# Reshaping a nanobody against an ankyrin repeat protein

The starting design is a nanobody that lays its three CDR loops and part of its framework across the helices and loops of an ankyrin repeat domain-containing protein from Actinoplanes. Every structure and binding outcome described here is computed, and none is measured.

Target sequence: MGDAYLAHHAVEMGDLESLREEIANGADIEAVLGNISLLQHALDVEISGIHGGHGMHVDLTALVLAAGADPFRKTGWNEISAVEMAEEGGHWLAVALFRAWGHRDS

Starting nanobody: QVQLQESGGGLVQPGGSLRLSCIASGRGANFDAYGWFRQVPGKERTFVSGIYGYRSLTYYVNSVKGRFTISRDRAKNTVYLQMNSLKPEDTAVYYCAAQRLDDPTDYWGQGTQVTVSS

Structure prediction before any mutation:
């Protein structure tokens, strides 16, 4: 059985293989742990990378989104969505991805 | 057995500063997220600022952006809220909240009064 805690840890470490394994094993993709969703956690890592001069990467976010995470769901104490978080963090590639995803469902 | 203790509240003049502290103690006090909330009598408790994740991502409500700064000292299990340029509308009881990564339970302190007299 997949573990939401281990999925969050894999995201923190940038470990795509471990993340893929936990998702395949049925981790709860929408679990909010430590006041953030898995999708928000992926964005936090990627946005930190952008601001740290390590380039814009979207691989963690894309994997979590493909697993069925809702980028428009507002979570945590500040009730912010992944889309809003990506916009504020300047992660324009993730924003583009989320908007394309949302258009497919409407 | 987890306890959160706020301190640093008090009476200040408009334009003044206060620094709130929230010390987490007890077994299981290894929190991944901290937040400050405030409550005015007769109204619901509202989010002010939060800090979470290993990278200490911070968020602020717009009314305090640029005036308040949240920070943490992991070695002391303490989170701080530096409040500058205080206004009468900042008058409230301020509560510390915390959450662990492996447990969705919100933990709350007892609150500390901040009064900004006009």
């Amino acid at each position: 059985m997949g573990d939401a805690y281990l999925a969050h840890h894999a995201v923190e470490m940038g470990d795509l293989e471990s993340l893929r394994e936990e998702i395949a094993n049925g981790a709860d993709i929408e679990a909010v742990l430590g006041n953030i969703s898995l999708l928000q956690h992926a964005l936090d890592v990627e946005i930190s990378g952008i601001h740290g001069g390590h380039g814009m990467h979207v691989d963690l976010t894309a994997l979590v989104l493909a697993a069925g995470a809702d980028p428009f769901r507002k979570t945590g104490w500040n009730e912010i969505s992944a889309v809003e978080m990506a916009e504020e963090g300047g992660h324009w590639l993730a924003v583009a991805l989320f908007r394309a995803w949302g258009h497919r469902d409407s | 057995q987890v306890q959160l203790q706020e301190s640093g509240g008090g009476l200040v003049q408009p334009g003044g500063s206060l620094r709130l502290s929230c010390i987490a103690s007890g077994r299981g006090a290894n929190f991944d997220a901290y937040g400050w909330f405030r409550q005015v009598p007769g109204k619901e408790r509202t989010f002010v600022s939060g800090i979470y994740g290993y990278r200490s991502l911070t968020y602020y409500v717009n009314s305090v952006k640029g005036r308040f700064t949240i920070s943490r000292d992991r070695a002391k299990n303490t989170v701080y809220l530096q409040m500058n340029s205080l206004k009468p509308e900042d008058t409230a009881v301020y509560y510390c909240a915390a959450q662990r990564l492996d447990d969705p339970t919100d933990y709350w302190g007892q609150g500390t009064q901040v009064t900004v007299s006009s």

Numbering runs sequentially along each chain, without an antibody scheme. Target Trp77 lies among the binder's Ala33, Phe37, Phe47, Ala97, Gln99 and Asp106. In CDR3, Gln99 and Arg100 hydrogen-bond to the target's loop backbone at Asn35 and Gly34, respectively. CDR2 reaches the helices, where binder Arg55 forms a salt bridge with target Glu12.

Each candidate changes the binder of the current lead, the best design up to that point.

## Ala33 to Ser, Leu57 to Arg, Asp103 to Ser

Ala33 rests against target Trp77, Leu57 lies on target Asp44 and Met85, and Asp103 has no steady partner. Changing them to Ser, Arg and Ser is predicted to improve binding, and this candidate becomes the lead.

Ser33 hydrogen-bonds to the backbone of target Gly34. Arg57 forms a salt bridge with target Asp44, hydrogen-bonds to its backbone and to Ser48, and touches Ile47. Ser103 stays free. The new polar pairings probably explain the gain, though their shares cannot be separated.

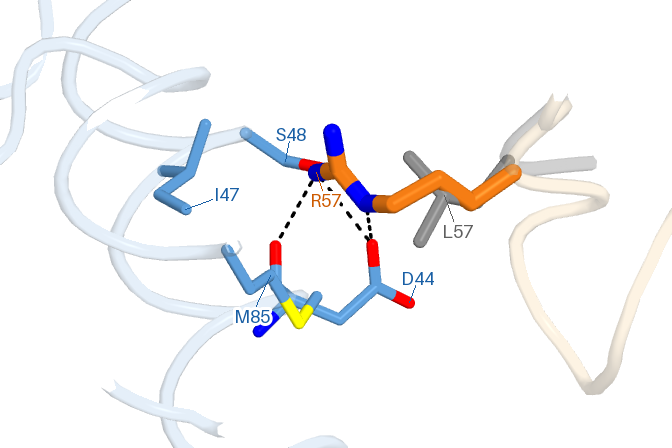
Leu57 to Arg, with the old side chain gray, the new one orange, and target Asp44, Ile47, Ser48 and Met85 blue. The close-ups each come from a single predicted structure, whose polar contacts are dashed; the text goes by what most predictions agree on, which may be fewer bonds.

## Tyr54 to Glu, Arg57 to Asn, Leu101 to Met

In the current lead, Tyr54 covers target Glu12 and His41, Arg57 pairs with target Asp44, and Leu101 touches target Gly34. Predicted binding is far weaker with the replacements, and no reliable pose emerges. Removing a positive charge and adding a negative one plausibly mismatches this acidic surface.

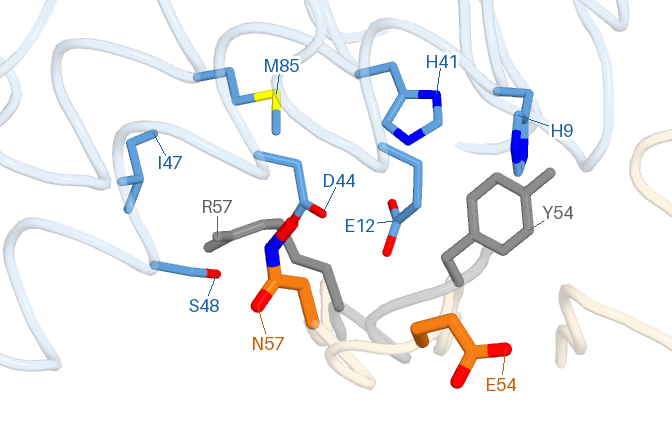
Arg57 to Asn and Tyr54 to Glu, with target Glu12, His41, Asp44 and Ser48.

## Gln99 to His

Gln99 hydrogen-bonds to the target backbone at Gly34 and Asn35 while leaning on Trp77. Histidine here ranks far worse, leaving the complex without a dependable arrangement. The likely reason is that a rigid ring cannot reproduce the reach and bonding geometry of glutamine's amide.

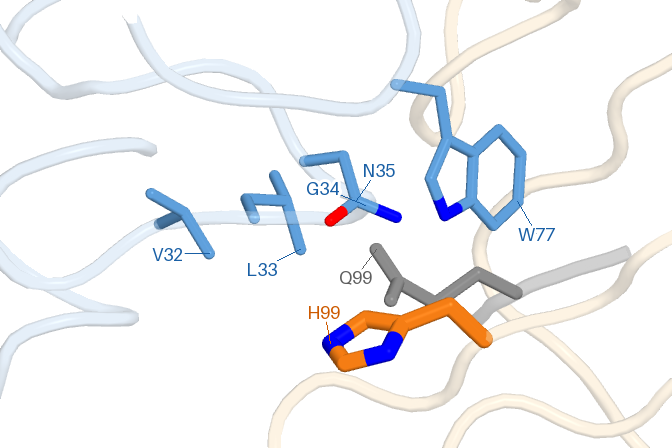
Gln99 to His, beside target Gly34, Asn35 and Trp77.

## Tyr34 to Ser, Tyr52 to Arg, Ala98 to Ser

Binder Tyr34 and Ala98 only graze target Trp77, whereas Tyr52 touches target Asn35 and Trp77 and hydrogen-bonds to Asn78. The candidate ranks far worse.

Arg52 meets target Ile36 and forms a salt bridge with Asp44, but binder Arg55 loses its bridge to target Glu12, which now lies near the like charge of binder Asp32. The new ion pair may come at the cost of shifting the wider interface.

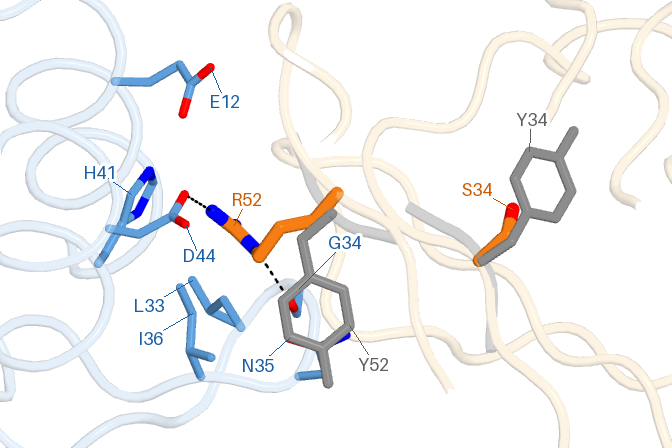
Tyr52 to Arg and Tyr34 to Ser, with the old binder laid onto the new pose near target Glu12, Ile36 and Asp44.

## Tyr52 to Thr, Tyr54 to His, Tyr59 to His

These tyrosines span much of the site: Tyr52 meets target Asn35, Trp77 and Asn78, Tyr54 meets target Glu12 and His41, and Tyr59 meets target Asn78 and Ile80. Replacing them is predicted to impair binding.

Thr52 keeps only target Asn35, and His54 only target Glu12. His59 hydrogen-bonds to target Asn78 but leaves Ile80, and binder Gln99 loses its bond to target Gly34. The smaller side chains seem, together, to cover too little surface.

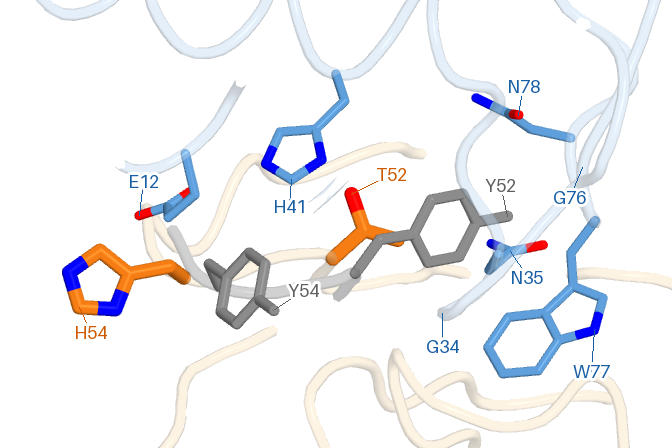
Tyr52 to Thr and Tyr54 to His, with target Glu12, Asn35, His41 and Asn78.

## Ser33 to Glu, Arg57 to Lys, Gln99 to His

Ser33 and Gln99 both bond to the backbone of target Gly34, and Arg57 engages target Asp44, Ile47 and Ser48. Predicted binding becomes much weaker, with no trustworthy placement of the binder. His99 was very damaging alone, so this result says little about Glu33 or Lys57.

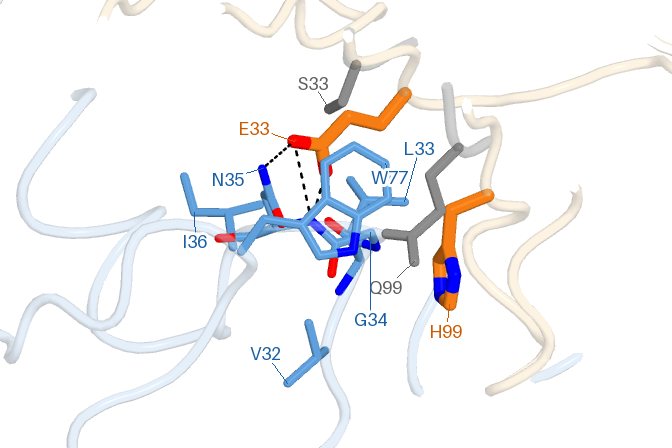
Gln99 to His and Ser33 to Glu, around target Gly34, Asn35 and Trp77.

## Asp106 to Asn

Asp106 touches target Trp77 and hydrogen-bonds to it. With asparagine the candidate ranks about the same, and the lead keeps Asp106. Asn106 retains the packing without the bond, while binder Tyr52 gains contact with target Ile36. That hydrogen bond therefore appears dispensable.

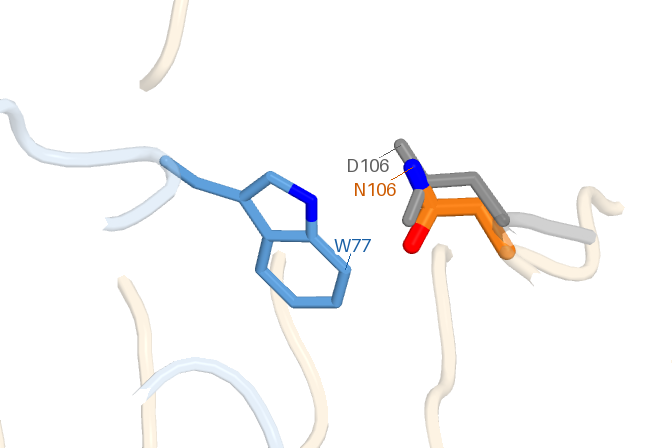
Asp106 to Asn, next to target Trp77.

## Asp32 to Tyr

Binder Asp32, in CDR1, makes no lasting contact. With tyrosine in its place, predicted binding is far stronger, and the change is carried forward.

Tyr32 hydrogen-bonds to target Glu12 and His41 and lies against Gly34. Binder Arg55 adds a salt bridge to target Asp44, although hydrogen bonds from binder Tyr52 and Arg57 to target Asn78 and Ser48 drop out. The gain may reflect both tyrosine's longer reach and the removal of a negative charge near an acidic patch.

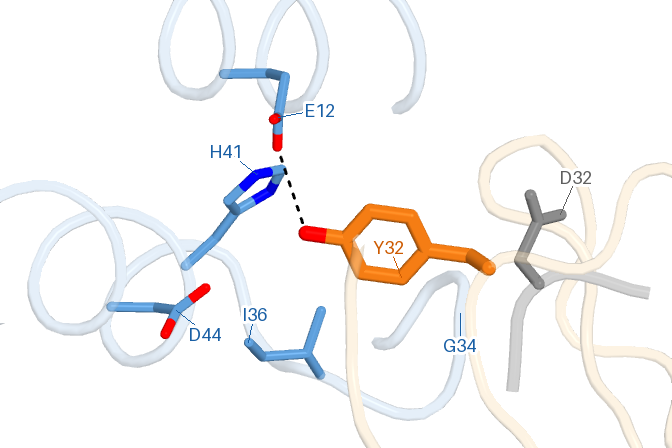
Asp32 to Tyr, with target Glu12, Gly34, His41 and Asp44.

## Ser33 to Lys, Tyr34 to Gln, Pro104 to Ser

Ser33 bonds to target Gly34, Tyr34 brushes target Trp77, and Pro104 rests on target Leu33. These changes are predicted to impair binding severely, and the pose becomes uncertain. A long lysine may not fit where serine does, but its effect is not isolated.

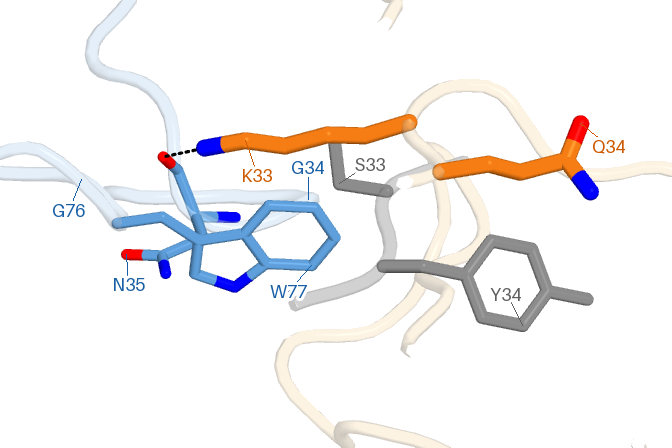
Ser33 to Lys and Tyr34 to Gln, near target Gly34, Asn35 and Trp77.

## Gly35 to Leu

Binder Gly35 lies just within reach of target Trp77. Leucine ranks far worse and yields no convincing complex. Glycine's value is probably the space it leaves, since a branched side chain could crowd the tryptophan or the binder residues around it.

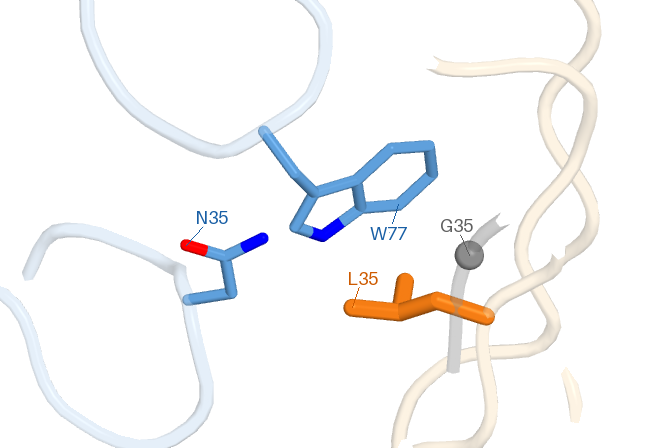
Gly35 to Leu, beside target Asn35 and Trp77.

## Ala29 to Phe, Tyr52 to Ile, Pro104 to Ser

Ala29 has no regular partner, Tyr52 touches target Asn35, Trp77 and Asn78, and Pro104 meets target Leu33. This candidate ranks better and takes over as the lead.

Phe29 makes no steady contact, Ile52 keeps only target Asn35, and Ser104 skims target Val32 and Leu33. Binder Ser33, Tyr54 and Arg55 gain packing against target Trp77, His41 and Glu12, respectively, while binder Tyr32 loses its hydrogen bonds and its contact with target Gly34. The interface seems to resettle, but these contacts do not clearly explain the gain.

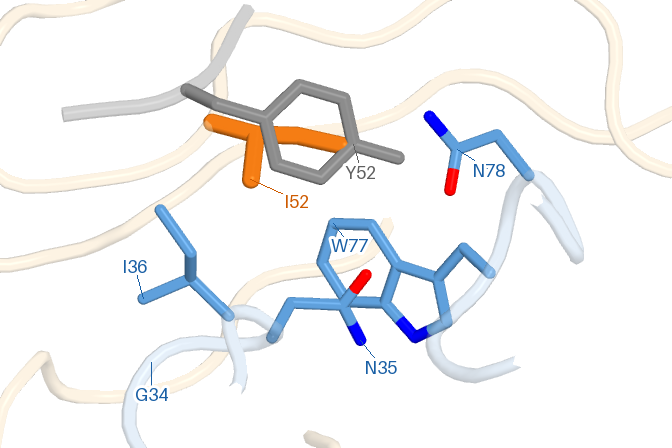
Tyr52 to Ile, with target Asn35, Trp77 and Asn78.

## Phe31 to Val, Ala97 to Ser, Leu101 to Lys

Phe31 lies against target Tyr5 and Ala97 against target Trp77, while Leu101 lightly touches target Tyr5, Leu33 and Gly34. Predicted binding is far weaker, and no clear pose is found. Each change reduces nonpolar surface or adds polarity, which may collectively loosen the packing.

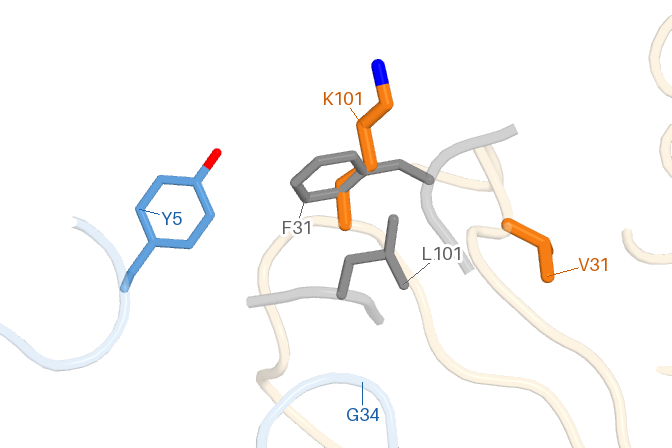
Leu101 to Lys and Phe31 to Val, laid onto the earlier design's pose near target Tyr5 and Gly34.

## Ser33 to Asn, Ile52 to Asp, Asp102 to Asn

Ser33 contacts target Gly34 and Trp77, Ile52 target Asn35, and Asp102 target Tyr5. The candidate ranks far worse and cannot be placed with confidence. Crowding at position 33 and an acid at position 52, within range of target Asp44, are both possible causes.

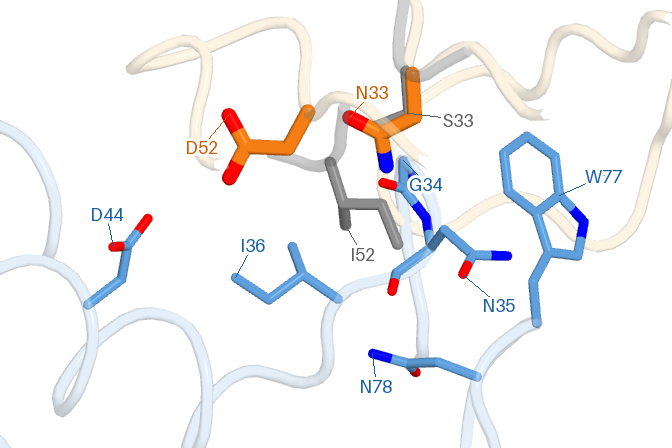
Ser33 to Asn and Ile52 to Asp, laid onto the earlier design's pose with target Gly34, Asn35, Asp44 and Trp77.

## Phe31 to Leu, Arg57 to Leu, Leu101 to Val

Phe31 meets target Tyr5, Arg57 bonds to target Asp44 and Ser48, and Leu101 makes only glancing contacts. The substitutions are predicted to impair binding greatly.

Leu31 loses target Tyr5, Val101 remains marginal, and binder Ser33 parts from target Trp77. Leu57 returns to target Asp44 and Met85 without arginine's polar bonds. This is consistent with an important role for Arg57, though the loss of Phe31 may also matter.

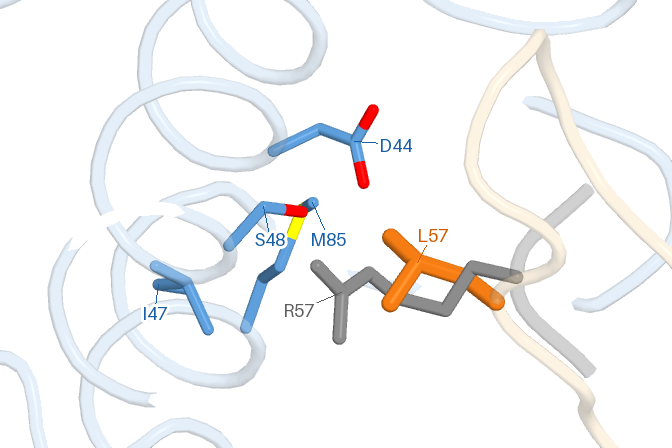
Arg57 to Leu, with target Asp44, Ile47, Ser48 and Met85.

## Ala98 to Val

Ala98 scarcely reaches target Trp77. With valine, predicted binding is much weaker. Val98 touches the tryptophan just as lightly, and binder Arg55 loses its packing against target Glu12. The contacts hardly explain so large an effect; the extra bulk may disturb the base of CDR3.

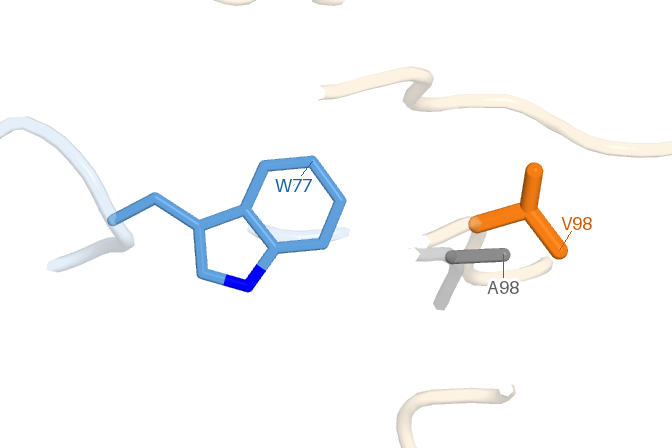
Ala98 to Val, near target Trp77.

## Gly53 to Tyr, Tyr59 to Met, Ala97 to Tyr

Gly53 grazes target Gly34 and Ile36, Tyr59 lies on target Asn78 and Ile80, and Ala97 adjoins target Trp77. This combination ranks far worse, with no credible pose. Large rings at positions 53 and 97 probably overfill tight spaces, leaving the effect of Met59 unknown.

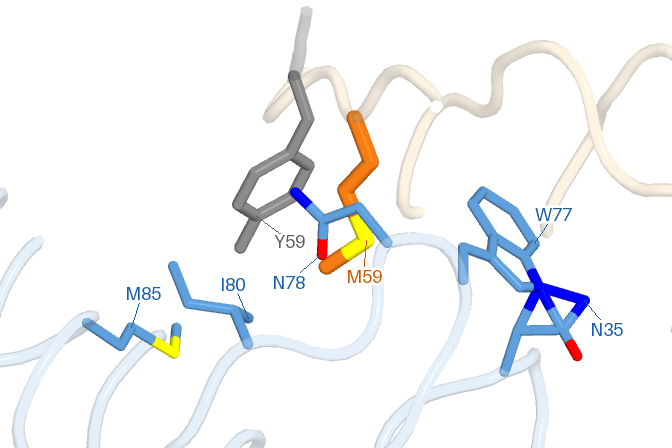
Tyr59 to Met, with target Trp77, Asn78, Ile80 and Met85.

## Ser103 to Asp

In the current lead, the backbone of Ser103 hydrogen-bonds to that of target Gly34. Restoring aspartate leaves predicted binding essentially unchanged, and Ser103 stays. Asp103 makes the same bond, as expected for a contact that does not use the side chain.

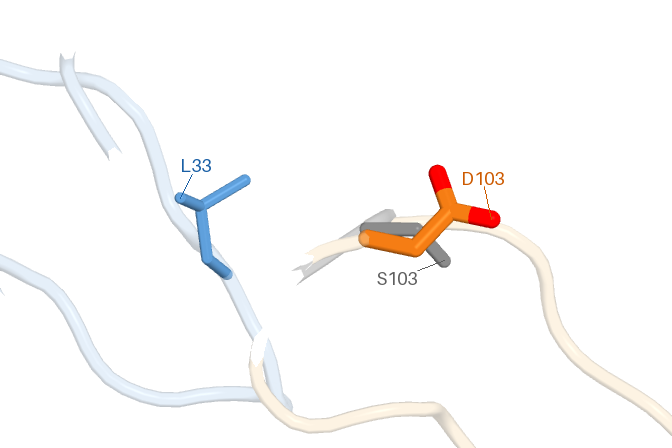
Ser103 to Asp, beside target Leu33.

## The resulting design

The best design is the lead established by Ala29 to Phe, Tyr52 to Ile and Pro104 to Ser, which also carries Tyr32, Ser33, Arg57 and Ser103. It ranks far better than the start, and its interface is predicted with confidence.

Final nanobody: QVQLQESGGGLVQPGGSLRLSCIASGRGFNFYSYGWFRQVPGKERTFVSGIIGYRSRTYYVNSVKGRFTISRDRAKNTVYLQMNSLKPEDTAVYYCAAQRLDSSTDYWGQGTQVTVSS

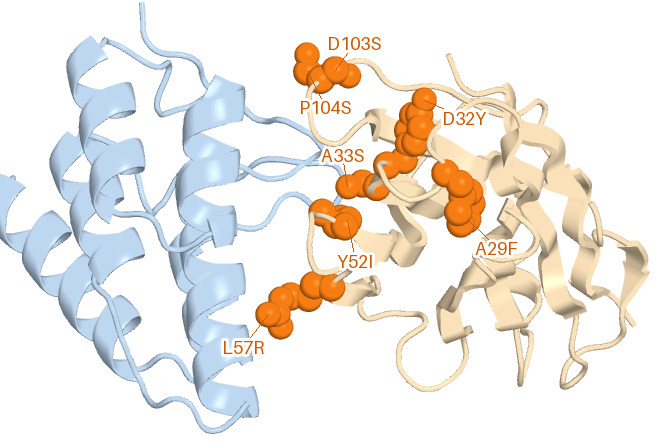
The whole final complex, with the target pale blue, the binder pale orange and side chains that differ from the start as orange spheres.

## What this target wants from a binder

Around target Trp77, the predictions favor a pocket lined by binder Phe37 and Phe47, with small residues at Ser33, Gly35, Ala97 and Ala98. Either Leu35 or Val98 alone sharply weakens predicted binding, so a faint contact need not mean spare room. The target backbone at Gly34 and Asn35 is best met by hydrogen bonds from binder Ser33, Gln99 and the CDR3 backbone, and histidine is a poor substitute for that glutamine.

Facing target Glu12 and Asp44, the favored pattern is arginine at binder positions 55 and 57, with tyrosine at 32 and 54. Tyr32 gives the only large gain traced to a single change, although its hydrogen bonds do not persist. At the edges, the best design keeps aromatic Phe31 on target Tyr5 and Tyr59 on target Asn78 and Ile80, neither changed in isolation. Binder position 52 accommodates Tyr or Ile, 103 Ser or Asp, and 106 Asp or Asn. The predictions argue against acids facing the acidic patch, added bulk around the tryptophan pocket, and changes that disrupt bonding to the target's loop backbone.